The target is a PqqD family protein, or possibly one domain of it, from an unclassified member of the Theionarchaea. Its binding site combines an exposed strand and its flanking loop residues with a neighboring, largely hydrophobic helical surface.

Target sequence: MRLFVVKTGGRTLRVRKEDFGCAILDRDLYVEGNETVYKVLELFSQGKTLEEAIHILAERENASPEEVRKDVLSLIKMFNDFGWFCEFTETEGE

The binder is a nanobody of 114 residues. Both chains are numbered sequentially, without any antibody numbering scheme.

Starting design: DVQLQESGGGLVQAGGSLRLSCAASGSTSGIYSMGWWRQAPGKEREFVARIVGDVMILLADSVKGRFTISIDSAENTLALQMNRLKPEDTAVYYCFAVADRIYWGQGTQVTVSS

Structure prediction before any mutation:
């Protein structure tokens, strides 16, 4: 069973690979994410920047980086609702 | 212009199960997330569960493993299956939906007797 951690905003997300995607534990919150959620979190756990993750996913999925960027940014906005990865949206293009 | 109607609440013995439903009507095409909050007498309201499209499902730690949230796409109806109920689960359960704003139902009472 694959396990890793991702740190964001002073939190530590514990991520486990599942058949449907992943299970994530953030203190008092349990989250189940799909395959896309898993792939993005895995890349962040490996130290990839947002831009690096977008390009890697585009290459892996044989998709345009622009299309992947749109999807990933949408996912980041969903994550922001839970306090995850808010630092990405605050450091836009600096 | 979204209306939410909860149903399925009631009285149940500890250890029992209930299934709550929340039917959404009106301008529902913009809904991307639905879920449940609950509030017991004298307590602040508490997040229970939320589903975000086909992307994520979120559960409070206190209900993990006992409650399951799902959407019946054929009827546009949110469901909360509550198993192994405890007296501590006694509360008014409110359905919510997120679209252009957050919409709330009027709540349904769940009472778990010991």
């Amino acid at each position: 069973m694959r396990l890793f951690v991702v740190k964001t905003g002073g939190r530590t997300l514990r991520v486990r690979k599942e058949d449907f995607g992943c299970a994530i534990l953030d203190r008092d919150l349990y989250v189940e994410g799909n395959e896309t959620v898993y792939k993005v979190l895995e890349l962040f756990s490996q130290g990839k920047t947002l831009e690096e993750a977008i390009h890697i996913l585009a290459e892996r999925e044989n998709a345009s980086p622009e299309e992947v960027r749109k999807d990933v940014l949408s996912l980041i906005k969903m994550f922001n609702d839970f306090g995850w990865f808010c630092e990405f949206t605050e450091t836009e293009g600096e | 212009d979204v209306q939410l109607q909860e149903s399925g609440g009631g009285l149940v013995q500890a250890g029992g199960s209930l299934r709550l439903s929340c039917a959404a009507s009106g301008s529902t095409s913009g809904i991307y997330s639905m879920g449940w909050w609950r509030q017991a007498p004298g307590k602040e309201r508490e997040f229970v569960a939320r589903i975000v499209g086909d992307v994520m499902i979120l559960l409070a730690d206190s209900v993990k493993g006992r409650f399951t949230i799902s959407i019946d796409s054929a009827e546009n109806t949110l469901a909360l299956q509550m198993n192994r109920l405890k007296p501590e689960d006694t509360a008014v359960y409110y359905c919510f939906a997120v679209a252009d704003r957050i919409y709330w139902g009027q709540g349904t009472q769940v009472t778990v007797s010991s």

On the target, the strand runs from L29 to G33, between D28 and N34, and the helices contribute V37, L75, M78, F79, D81 and F82. The nanobody meets this site mainly through CDR2, whose backbone pairs with the strand, assisted by framework residues F47, D61 and K64. All structures and outcomes here are computed predictions, and none has been tested experimentally.

The first step is D54→S, in CDR2, and the prediction is that this variant binds the target far worse than the starting design. The aspartate makes a backbone hydrogen bond to target N34, whereas serine yields no reliable model of the complex. Aspartates often stabilize turns, so this one may help shape the loop.

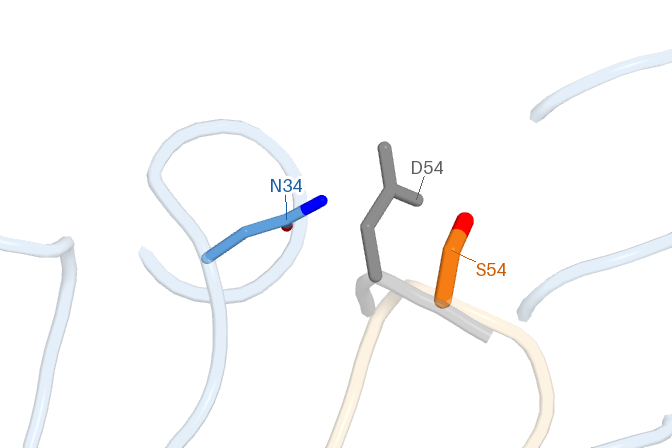
D54→S beside target N34, with the old side chain in gray, the new one in orange and target residues in blue. Each close-up shows one of several predicted models, with close polar atoms joined by dashes; some don't hold up in repeat predictions, and the text doesn't count them.

In the model, the I57→F variant looks like a far worse binder than the best design so far. I57, also in CDR2, pairs backbone to backbone with target E32; with phenylalanine, the nanobody's placement becomes uncertain. Isoleucine branches at its beta carbon, which favors an extended strand, and an aromatic ring may support that local shape less well.

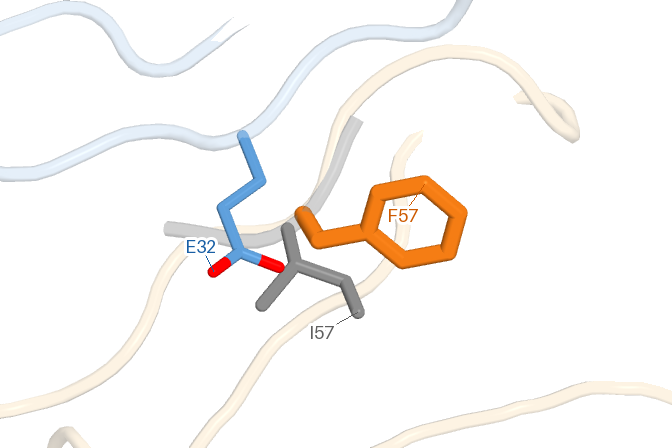
I57→F shown with target E32.

Where I57→R is made, predicted affinity slips. Arginine keeps the backbone bond to target E32 and adds a salt bridge to it, so the contacts alone do not explain the loss. An exposed salt bridge often gains little over contact with water, and may not repay the removal of a good strand former.

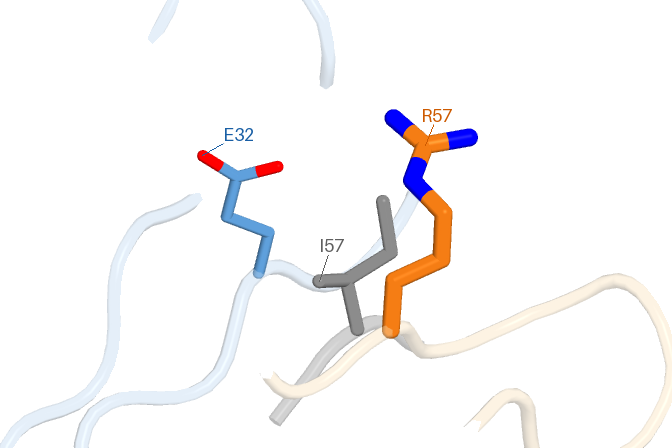
I57→R next to target E32.

With V52→L, computed binding comes out stronger than for the best design so far. This CDR2 valine touches only M78 on the target helix, while the longer leucine reaches both M78 and F82. Covering more of that hydrophobic surface is the likely benefit, and L52 is carried forward.

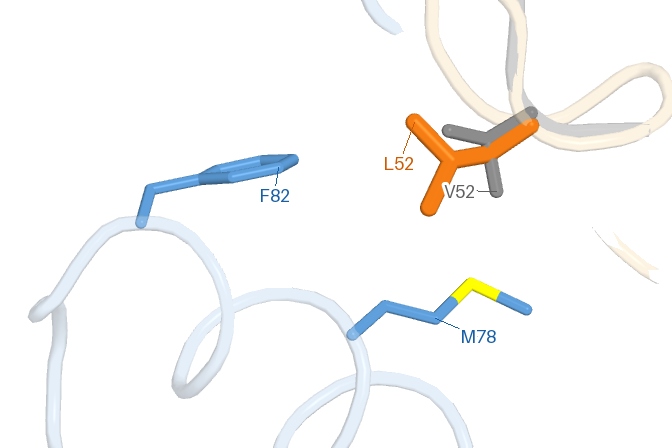
V52→L with target M78 and F82.

Put simply, M56→Y is expected to make this binder stick far less tightly. M56 sits in the middle of the CDR2 interface, nestled among target V31, V37, M78, F79 and F82. Tyrosine gives no dependable bound arrangement. A flexible methionine can follow the contours of such a pocket, whereas a rigid ring with a polar tip probably cannot.

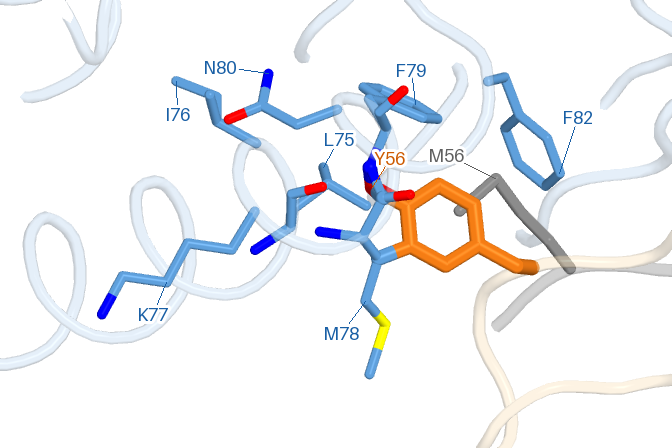
M56→Y with the target stretch from L75 to F82, including M78 and F79.

The short version for V55→S: likely much worse binding. V55 in CDR2 does two jobs, bonding through its backbone to target N34 and resting its side chain against M78. The model cannot settle on a complex with serine, which presumably offers too little nonpolar surface and less support for the extended backbone.

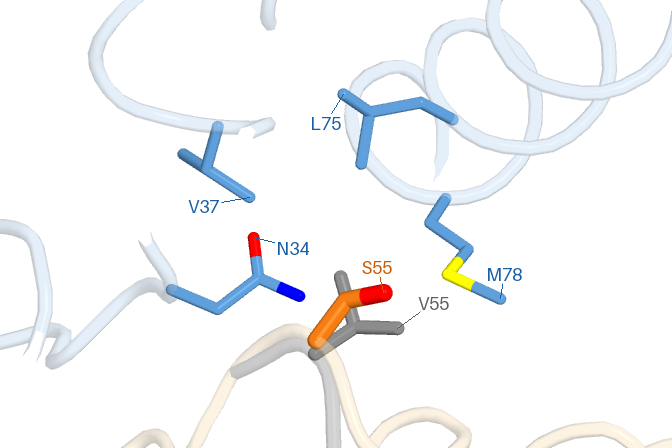
V55→S among target N34, V37, L75 and M78.

As for the D54→R variant, it is predicted to bind the target far worse. The backbone hydrogen bond to target N34 survives, so keeping that bond is not enough. The contacts leave the drop unexplained, though a long, positive side chain may be unable to support the loop as a short, negative one does.

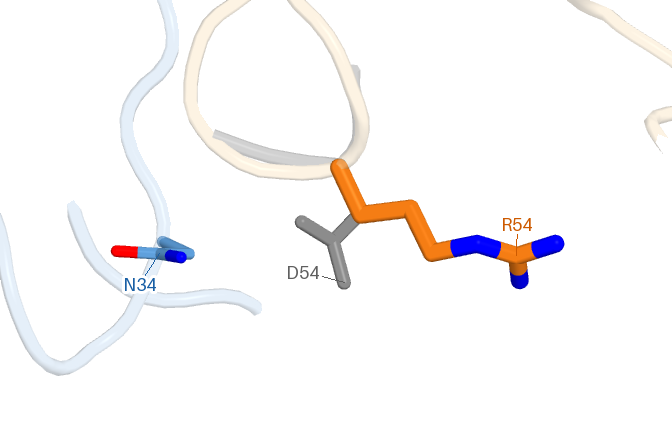
D54→R alongside target N34.

The modelled V55→I variant looks like neither a better nor a worse binder than the best design so far. Isoleucine preserves both the backbone bond to target N34 and the contact with M78. Set beside the serine result, this suggests that a branched, hydrophobic side chain is what matters, with no reward for an extra carbon. Valine stays.

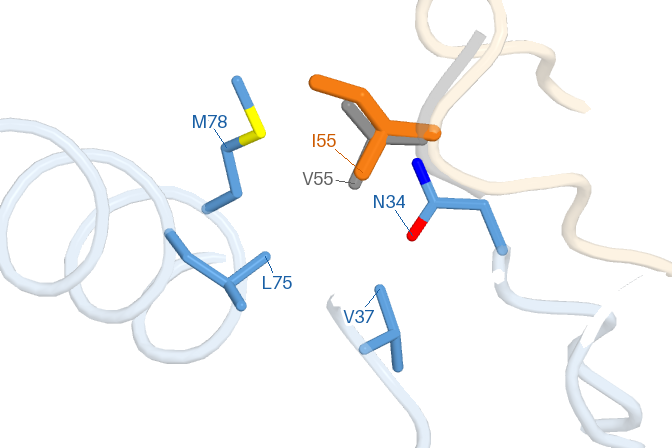
V55→I with target N34, V37, L75 and M78.

Where L58→D is made, computed affinity falls sharply. This CDR2 leucine lies against target L29, V31 and F82, spanning strand and helix. With aspartate, no trustworthy complex emerges. Burying a charge among nonpolar groups means stripping away its water without supplying a partner, which is the probable cost here.

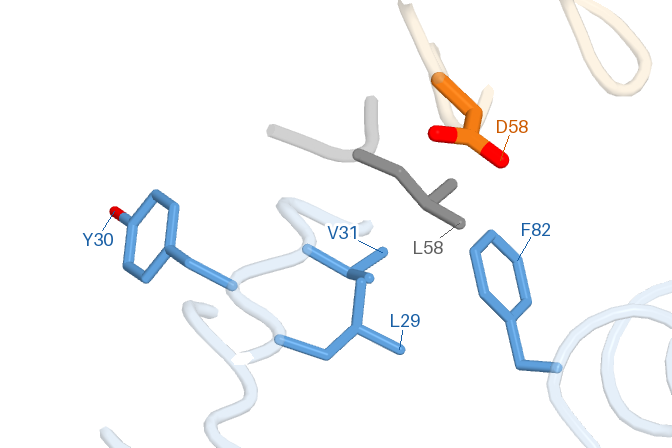
L58→D facing target L29, Y30, V31 and F82.

With L59→E, predicted binding comes out much weaker than for the best design so far. L59, at the end of CDR2, pairs with the backbone of target Y30 and also leans against that residue. Glutamate leaves the binding geometry unresolved. It could in principle make the same backbone bond, so the trouble probably lies in exchanging a hydrophobic neighbor of the tyrosine for a charged one.

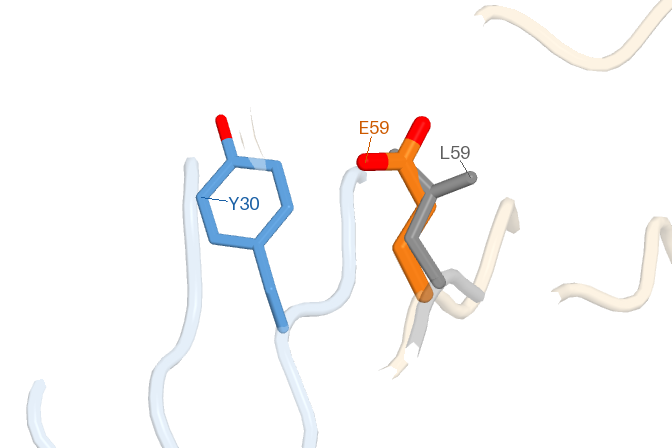
L59→E beside target Y30.

In plain terms, Y32→N is predicted to make the nanobody hold the target more tightly. The binder's Y32, in CDR1, only grazes target D81, and asparagine makes no consistent contact with the target. No new interaction accounts for the gain, so an indirect effect, perhaps on the neighboring loops, is only a guess. N32 joins L52 in the best design so far.

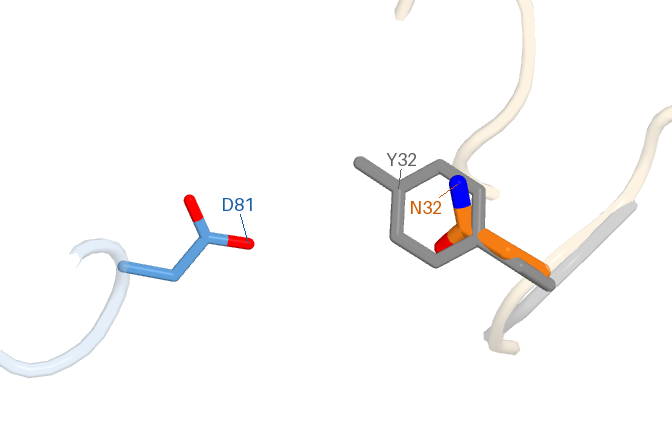
The binder's Y32→N replacement with target D81.

In brief, L52→A is expected to weaken binding. Leucine covers target M78 and F82, but alanine merely brushes M78 and no longer reaches F82. This agrees with the earlier comparison of valine and leucine: position 52 seems to need enough length to lie across the helix.

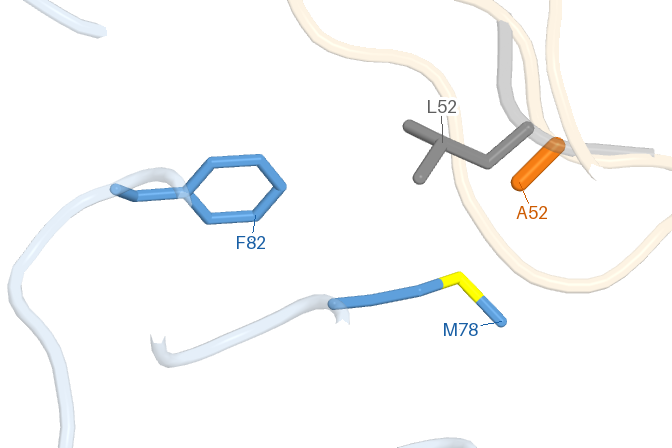
L52→A with target M78 and F82.

The forecast for the D54→F variant is that it binds the target far worse. In place of the aspartate's backbone hydrogen bond to target N34, there is no credible bound model. Small polar, positive and aromatic replacements have now all fared badly, which points to a specific need for aspartate, possibly a structural one.

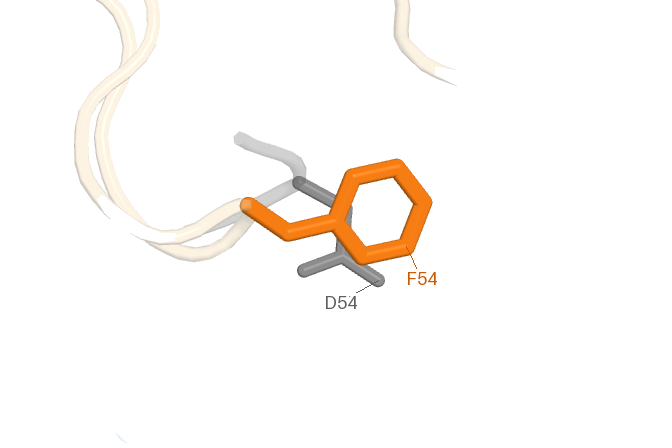
D54→F, with no target residue near enough to be drawn.

The L52→Y variant looks, by prediction, like a better binder than the best design so far. Tyrosine keeps leucine's contacts with target M78 and F82, and also lies against D81 and hydrogen bonds to it. Its chemistry appears to match this part of the helix, offering a ring to the hydrophobic residues and a hydroxyl to the adjacent acid. Y52 is carried forward along with N32.

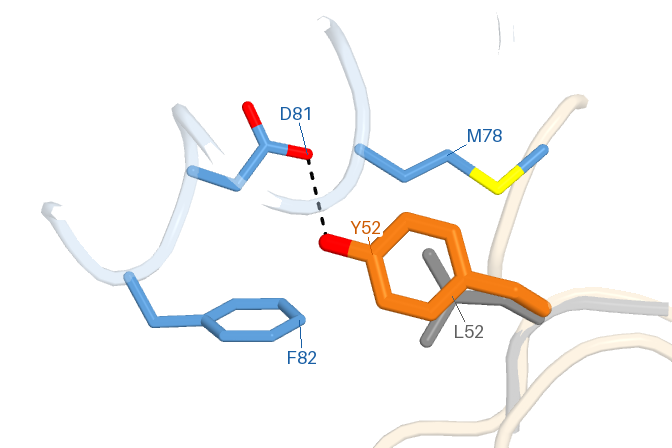
L52→Y against target M78, D81 and F82.

Where Y52→V restores the original residue, modelled affinity drops steeply. Valine retains only target M78, giving up F82 and both the contact and the hydrogen bond with D81. The binder's M56 also loses touch with target V37, which suggests that position 52 influences how its neighbor sits in the pocket.

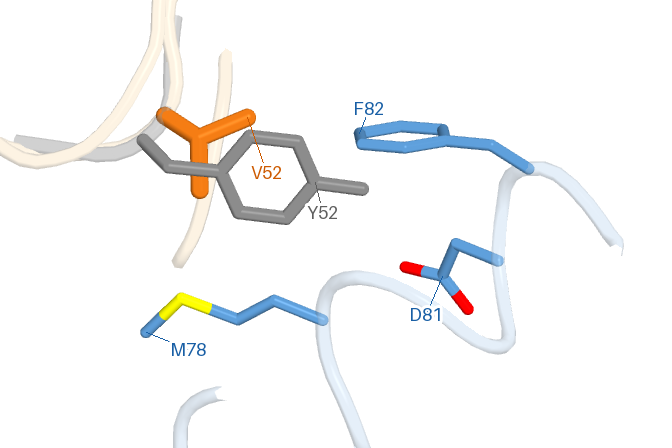
Y52→V with target M78, D81 and F82.

With Y52→T, binding is computed to be far weaker than for the best design so far. Like valine, threonine contacts only target M78, and the binder's M56 again loses target V37. Threonine has a hydroxyl but makes no bond to D81, presumably because its side chain is too short to deliver it there.

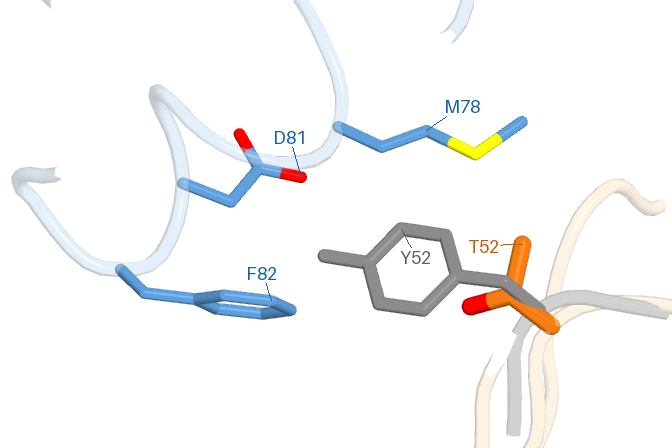
Y52→T shown with target M78, D81 and F82.

Put simply, R50→Y leaves the nanobody with a much looser predicted grip. R50, at the start of CDR2, forms a salt bridge with target D81. Tyrosine trades that for contact with F82, and the added hydrophobic contact apparently cannot make up for the lost charge pair.

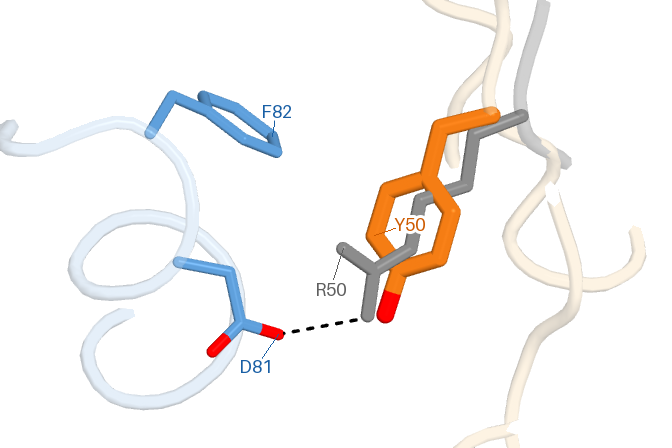
R50→Y near target D81 and F82.

The short version for R50→F: much poorer binding is expected. The salt bridge to target D81 disappears, and phenylalanine finds no lasting contact in its place. Both aromatic replacements remove the positive charge, so the simplest inference is that D81 needs that partner. Position 57 behaves differently, a reminder that the value of a salt bridge depends on its setting.

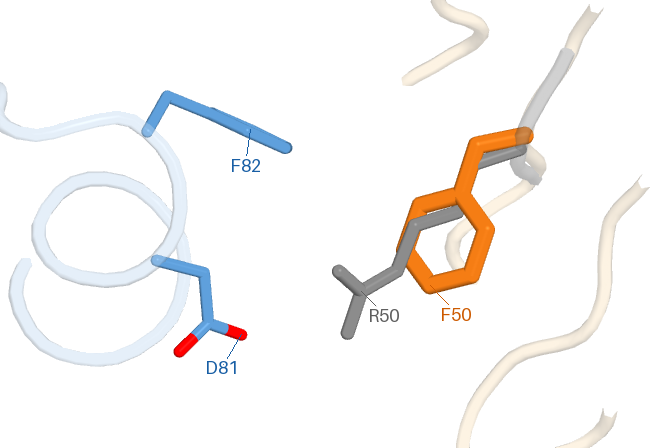
R50→F with target D81 and F82.

The best design overall carries Y32→N + V52→Y, the latter reached by way of leucine. It is predicted to bind far better than the starting design, and its interface is modelled with confidence.

Final design: DVQLQESGGGLVQAGGSLRLSCAASGSTSGINSMGWWRQAPGKEREFVARIYGDVMILLADSVKGRFTISIDSAENTLALQMNRLKPEDTAVYYCFAVADRIYWGQGTQVTVSS

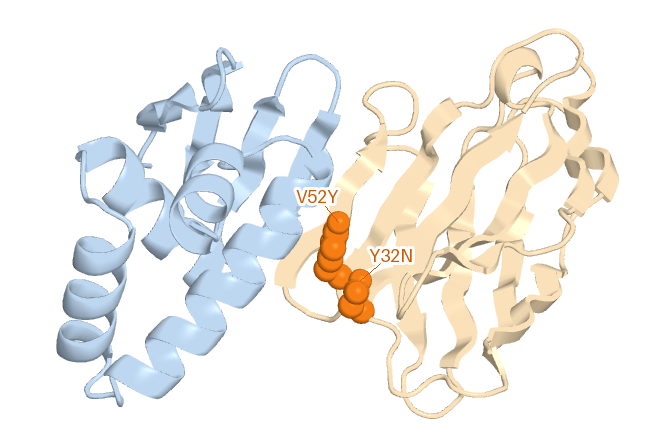
The whole final complex, with the target in pale blue, the binder in pale orange and the side chains changed by Y32→N + V52→Y as orange spheres.

For this target, the predictions favor a binder that pairs with the exposed strand while covering the adjacent helix. The backbones of binder V55, I57, L59 and D61 bond to target N34, E32, Y30 and D28, respectively, with framework F47 and K64 resting against target L29 and Y30. Side chains matter even along this backbone pairing: the models prefer aspartate at binder position 54, valine or isoleucine at 55, isoleucine at 57 and leucine at 59.

The target's hydrophobic patch is best served by the flexible M56 in the pocket and by L58 across strand and helix. At the edge of that patch, target D81 favors a positive partner in R50, together with Y52, which hydrogen bonds to it while covering M78 and F82. Asparagine is preferred over tyrosine at binder position 32, for reasons the contacts do not reveal.

The predictions argue against short side chains at binder position 52, serine at 55, acids at 58 or 59, aromatic rings at 50, 56 or 57, arginine at 57, and each of the replacements tried for D54.